# Designing a minibinder against a Bacillaceae minor capsid protein

The target was a minor capsid protein from Bacillaceae, or possibly one domain of it.

Target sequence: MFRVKVDLGDIQGKVSKAVGFGQFALDEQVLKDSNFYIPKNEGTLEESGVIHSQPLRGKGEVVWNTPYARRLYYNPQYDFSKDKNPEARGLWFEHAKSQHLKEWLEVADDATKKGL

Starting design: MAEALGLTEEEFEEAVRRYDEAYERAEREARERGELIPNVVSILTGLLLKYVEEILEEKRRRA

Modelled complex:
Amino acid sequence: MFRVKVDLGDIQGKVSKAVGFGQFALDEQVLKDSNFYIPKNEGTLEESGVIHSQPLRGKGEVVWNTPYARRLYYNPQYDFSKDKNPEARGLWFEHAKSQHLKEWLEVADDATKKGL
Amino acid sequence: MAEALGLTEEEFEEAVRRYDEAYERAEREARERGELIPNVVSILTGLLLKYVEEILEEKRRRA
């Protein structure tokens, strides 16, 4: 997503209400579970996900941003150090999705029902 | 777990397939326009819920 027109928005009047509670919960859970599999050395990549995704919570986007984020994500054949995270790998969102998709959708549904 | 949304495993997989296709198309189009940000991994979780809701709506209409 490069240039989001400011006024997608609104669309948001409808999507936000229907998905706002569930979307908020989904975005948080996706970030958390993806970071479980993310390569670590100093934690900069994981932290970038937290910092850059926080203002997007509930807006349907989770973001990592470092000089190497795309390179590590799209090269799962790299030999990722397991010293800090034994689960470290590329494609960390796709792996988290394969393991947690039903949980993610359940969390979103529960938050929608409770109005979170 | 599928029961929380009332979807079968196959229905969840269909939602994921629609999401994957939409995401790949969006990324391909952004690349063609030179709009990819080289340092960013961006995951469009809004599309995932969009397609899950779409399948739920289709299911309700068939019931």

All structures and binding changes here were computed, not observed in experiments.

The 63-residue binder comprised a helix, a loop, a short strand and a second helix. Its strand paired with the target's, V41 and I43 forming backbone hydrogen bonds to target W64 and V62. Along the first helix, binder F12, V16 and Y19 met target L105, L101 and F93, while the second helix lay against target L26, V30, L101 and L105. Each variant was built from, and compared with, the best design so far, called the working design.

## 1. E27P

Our model suggested that E27P hindered recognition of the target. Binder E27 had formed a salt bridge with target R70 and a hydrogen bond to Y74. The variant could not be placed reliably, possibly because proline distorted the first helix.

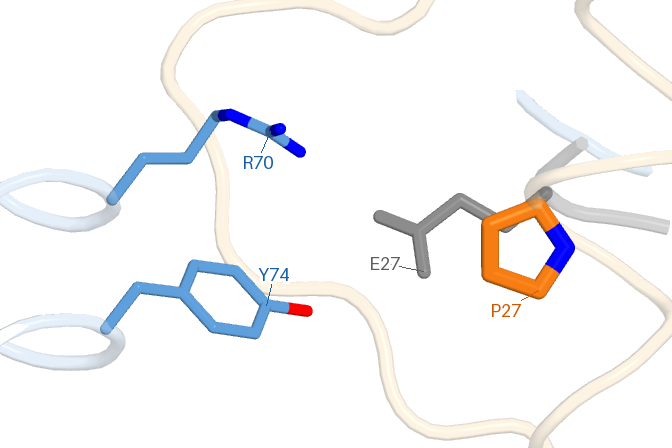
E27P near target R70 and Y74, with the old side chain gray, the new one orange and target residues blue. Throughout, dashed lines are the polar contacts of just the one model drawn; a bond that most other predictions lack is treated as absent in the text.

## 2. Y23W and I43Q

Together, Y23W and I43Q were predicted to hurt binding severely. Binder Y23 had only grazed target Y74, while I43 rested against F93. No dependable binding mode emerged. A polar glutamine may suit that hydrophobic site poorly, but the tryptophan could also have been responsible.

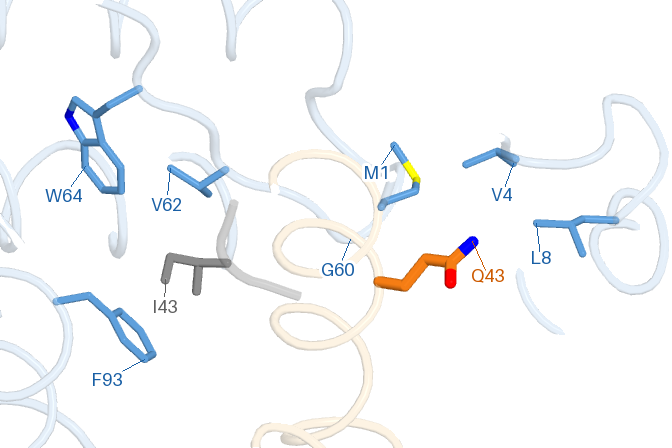
I43Q near target V62, W64 and F93, with the variant overlaid on the earlier pose.

## 3. Y19N

In the calculation, Y19N appeared to compromise binding badly. Binder Y19 had lain against target F93, and the variant's placement was uncertain. Small, polar asparagine probably could not replace the broad aromatic surface.

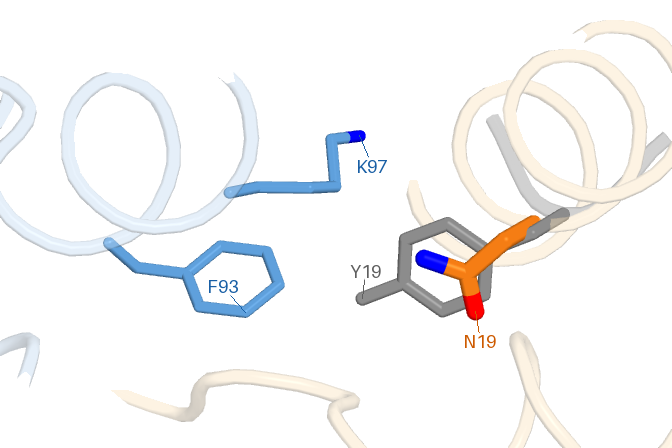
Y19N near target F93 and K97, with the variant overlaid on the earlier pose.

## 4. F12L

Predicted affinity for the F12L variant went up. In the first helix, phenylalanine had touched target K102 and L105; leucine met L101 and K102, perhaps fitting that helical face more comfortably. Binder L36 also reached target R70. This variant became the working design.

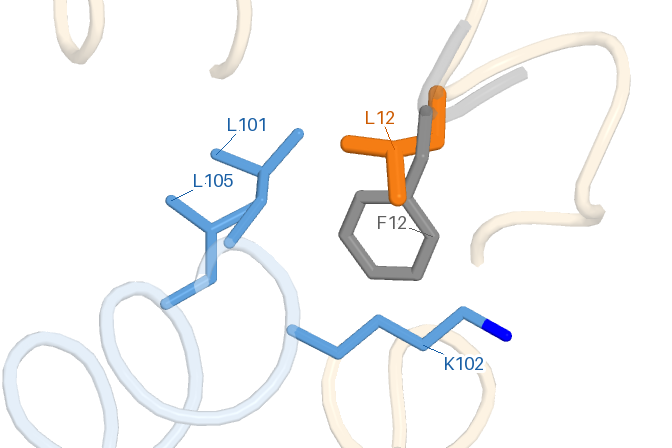
F12L beside target L101, K102 and L105.

## 5. L36G

Our model suggested that L36G left recognition about the same. This loop position lost its contact with target R70, and binder N39 switched its backbone hydrogen bond from target T66 to R70. The leucine seemed dispensable, although the working design kept it.

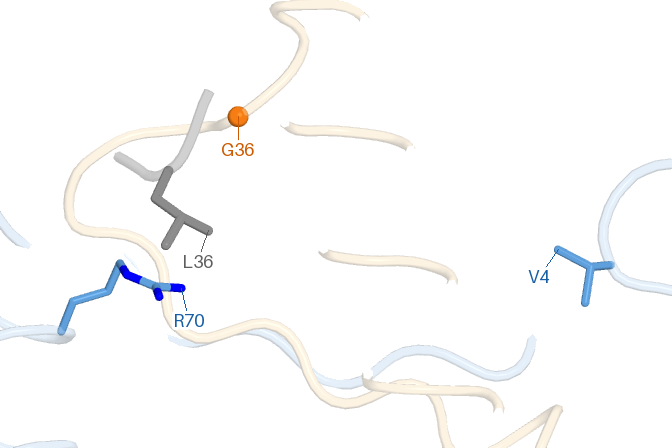
L36G with target V4 and R70.

## 6. L49M

The L49M change was computed to be neutral for binding. In the second helix, methionine preserved leucine's contacts with target Q23 and L26 and added G22, while binder L36 left target R70. Either hydrophobic side chain apparently served, and L49 stayed.

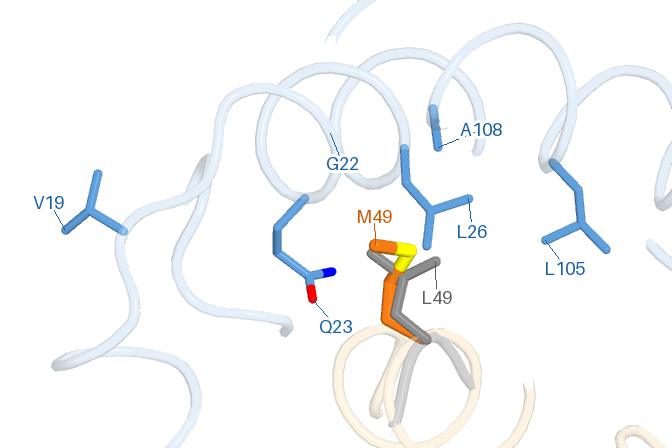
L49M near target G22, Q23 and L26.

## 7. I43M

In the calculation, I43M appeared to be neutral. Methionine kept the strand's hydrogen bond to target V62 and its contact with F93, and also reached Y73. Binder L36 again left target R70. The site seemed to tolerate another hydrophobic shape, but I43 remained.

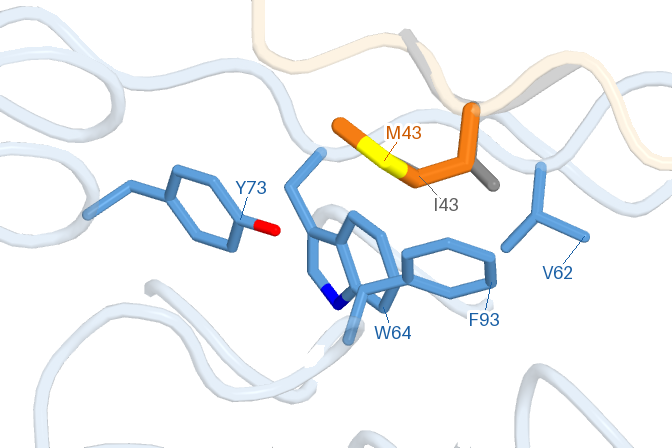
I43M among target V62, W64, Y73 and F93.

## 8. L12Y and L36K

Predicted affinity for the variant with L12Y and L36K fell sharply. Tyrosine retained target L101 and K102 and added L105; lysine lost R70, which binder I37 now touched. Since glycine had been tolerated at 36, the bulky tyrosine was a plausible cause, though lysine near an arginine could also have been unfavorable.

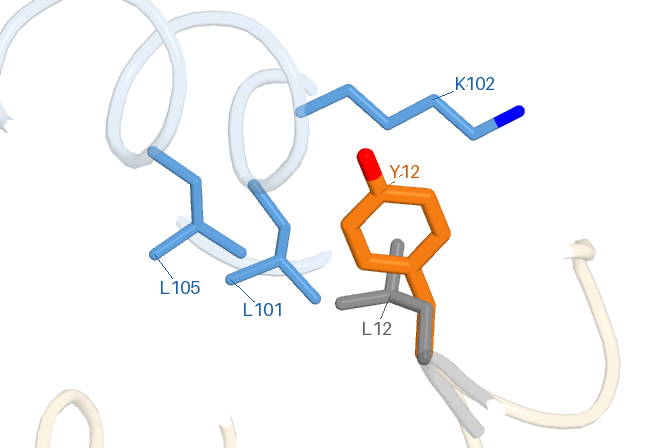
L12Y beside target L101, K102 and L105.

## 9. T45F

Our model suggested that T45F greatly hindered recognition. At the start of the second helix, binder T45 had hydrogen-bonded to target D27 and the backbone of G60 and E61, while touching V30. The variant had no convincing placement. Phenylalanine lacks the hydroxyl and was probably too large.

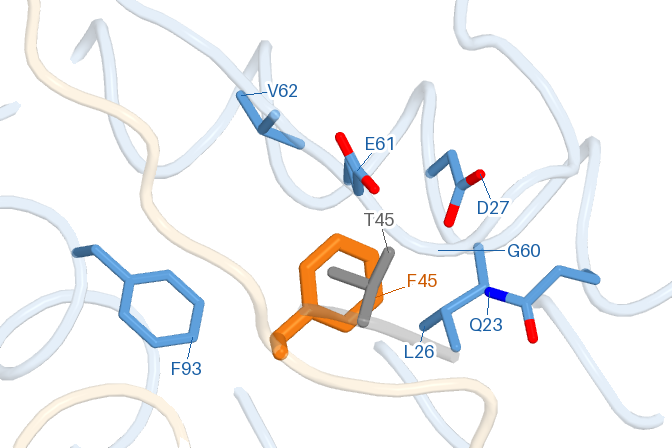
T45F near target D27, G60 and E61.

## 10. V40G and S42R

The paired V40G and S42R changes were predicted to help binding. Glycine gave up contact with target N65 but kept the backbone hydrogen bond to R70. Arginine traded serine's hydrogen bond to target E61 for contact with E61 and V63, and binder N39 exchanged T66 for backbone bonds to A69 and R70. Loop flexibility or arginine's reach might have helped; both substitutions entered the working design.

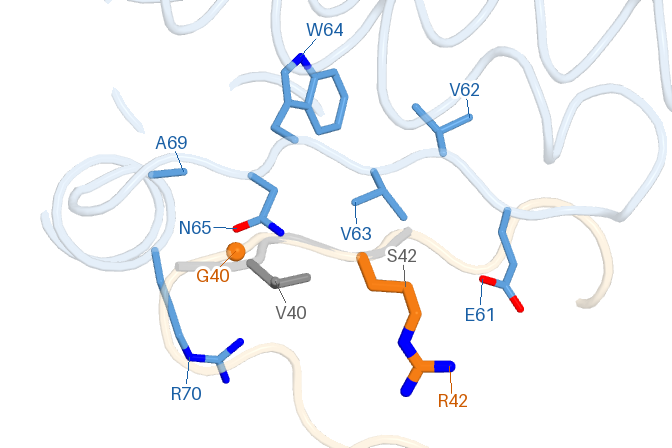
V40G and S42R near target E61, V63, N65 and R70.

## 11. V41I

In the calculation, V41I appeared to make little difference. Isoleucine preserved the strand pairing with target W64 and contact with Y73, exchanging A69 for R70 and Y74. This aromatic site apparently accepted either branched side chain, and V41 was retained.

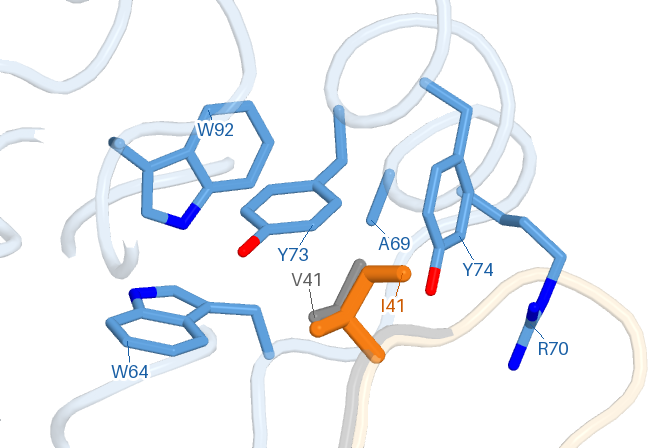
V41I among target W64, A69, R70, Y73 and Y74.

## 12. E27Y and T45R

Predicted affinity for the variant with E27Y and T45R dropped steeply. Tyrosine replaced the salt bridge to target R70 with a hydrogen bond to Y74. Arginine lost threonine's bonds to target D27 and E61 and reached F93. The binder shifted, pulling its E9 and L12 off target K102. Crowding at 45 would fit the T45F result, but neither substitution was tested alone.

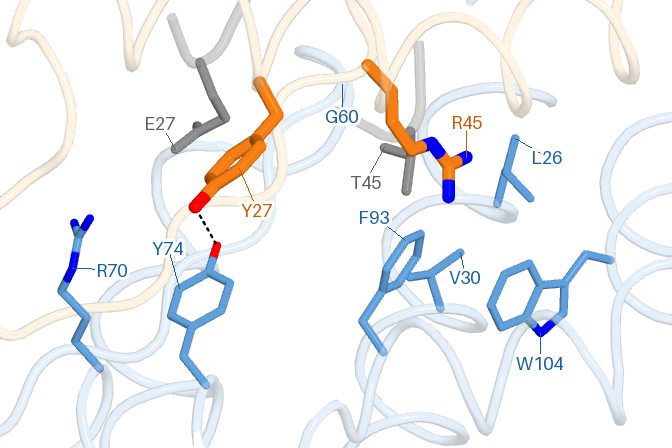
T45R and E27Y with target V30, G60, R70, Y74 and F93.

## 13. E53Q

Our model suggested that E53Q did not appreciably affect recognition. Neither side chain at this second-helix position made a lasting target contact, which probably explains why the charge mattered little. The working design kept E53.

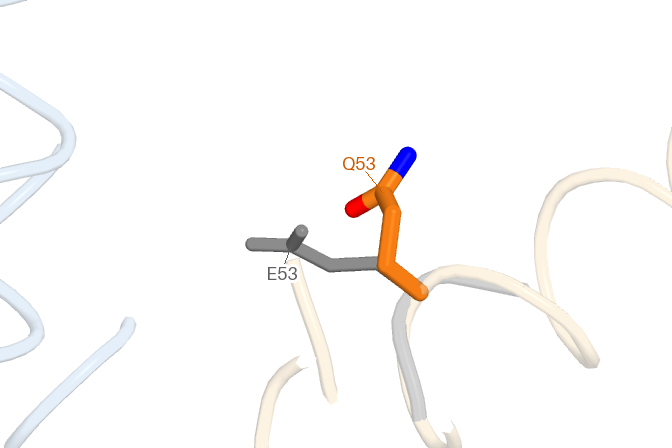
E53Q, with no target residue near enough to draw.

## 14. I37K

The I37K change was computed to help binding. This loop residue moved from target V63 to N65, a polar neighbor that may suit lysine. Binder V41 gained contact with target R70, but binder E27 lost its salt bridge and N39 and G40 lost backbone bonds to A69 and R70, so the contacts did not clearly explain the gain. K37 joined the working design.

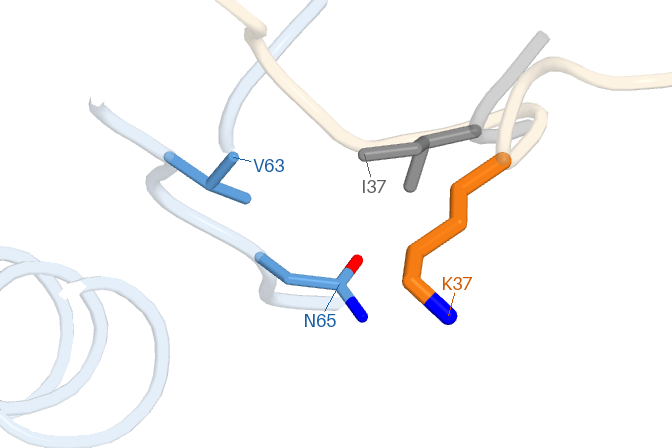
I37K beside target V63 and N65.

## 15. R42Q

In the calculation, R42Q appeared to compromise binding. Like arginine, glutamine touched target V63; it also met target M1 and F2 and hydrogen-bonded to E61. These added contacts did not account for the decline, but losing a positive charge near E61 might have. R42 stayed.

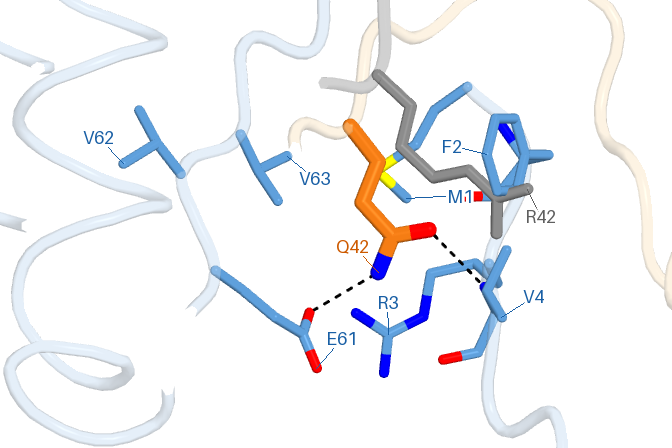
R42Q near target M1, F2, E61 and V63.

## 16. N39E

Predicted affinity for the N39E variant went down. Glutamate kept this loop position's contact with target P67 and backbone bond to R70, and binder G40 regained its bond to R70. The contacts offered no explanation, and N39 was kept.

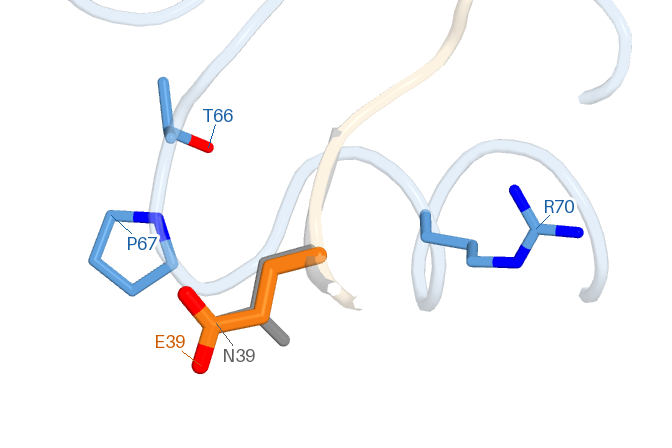
N39E beside target T66, P67 and R70.

## 17. Y19M and N39S

Our model suggested that Y19M with N39S strongly hindered recognition. Methionine still touched target F93, though without an aromatic ring. Serine abandoned target P67 and R70 for a hydrogen bond to N65. Earlier substitutions at each position had fared poorly, so either could have contributed.

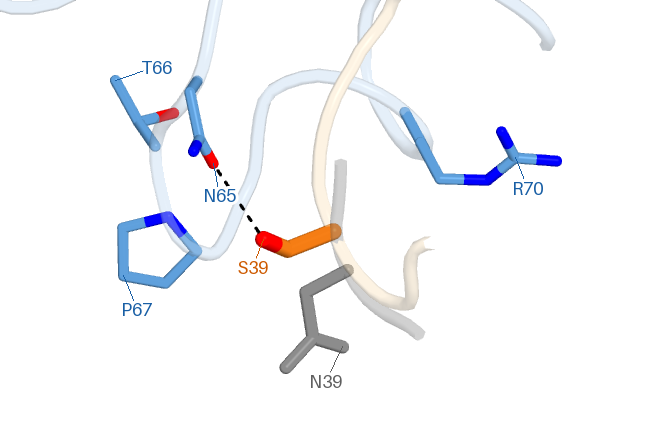
N39S near target N65, P67 and R70, with the old binder overlaid on the new pose.

## 18. V41P

The V41P change was predicted to hurt binding. Proline kept a backbone bond to target W64 and contacts with A69 and Y73, but exchanged R70 for W92, and binder N39 lost its bond to R70. Proline's constrained backbone, which lacks an amide hydrogen, probably suited the strand poorly. V41 remained.

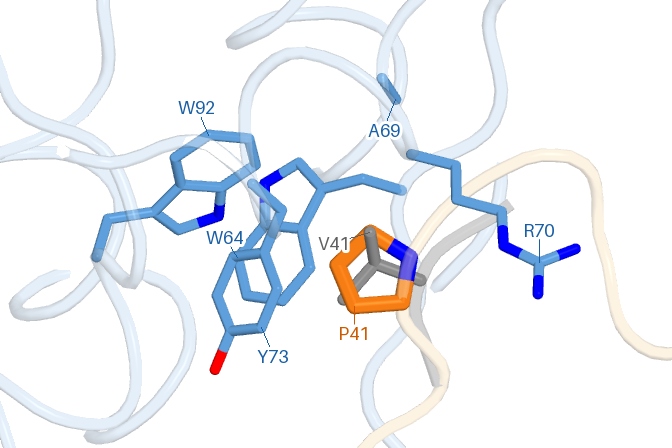
V41P among target W64, A69, R70, Y73 and W92.

## What the predictions favor

The best design came from variant 14 and carried F12L, I37K, V40G and S42R. Its predicted binding was far better than the starting design's, and its interface was modelled with confidence.

Final design: MAEALGLTEEELEEAVRRYDEAYERAEREARERGELKPNGVRILTGLLLKYVEEILEEKRRRA

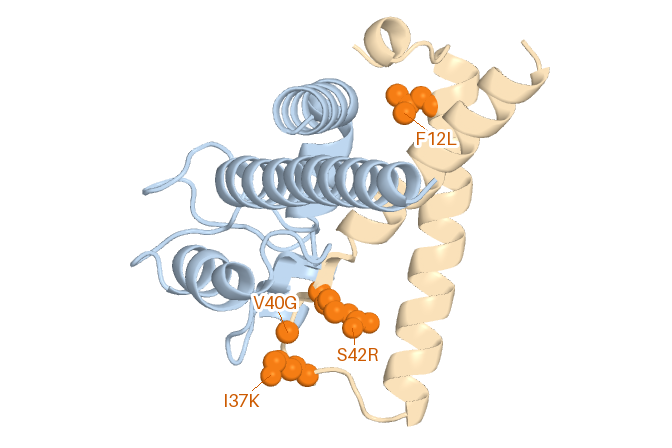
The final complex, with the target pale blue, the binder pale orange and side chains that differ from the start as orange spheres.

The predictions favored a binder strand paired with target V62 and W64, presenting hydrophobic side chains to Y73 and F93: valine or isoleucine at 41, and isoleucine or methionine at 43. They also favored tyrosine at binder 19 against target F93, leucine at 12 against L101 and K102, and a small, hydrogen-bonding threonine at 45 beside D27.

Around this core, they preferred binder K37 near target N65, N39 against P67, and R42 over V63, with glycine at 40 supported only alongside R42. Binder positions 36, 49 and 53 tolerated glycine, methionine and glutamine, respectively.

The calculations argued against proline at binder 27 or 41, bulk at 45, a small polar residue at 19, glutamate at 39 and glutamine at 42. Extra contacts alone were no guide to better predicted binding.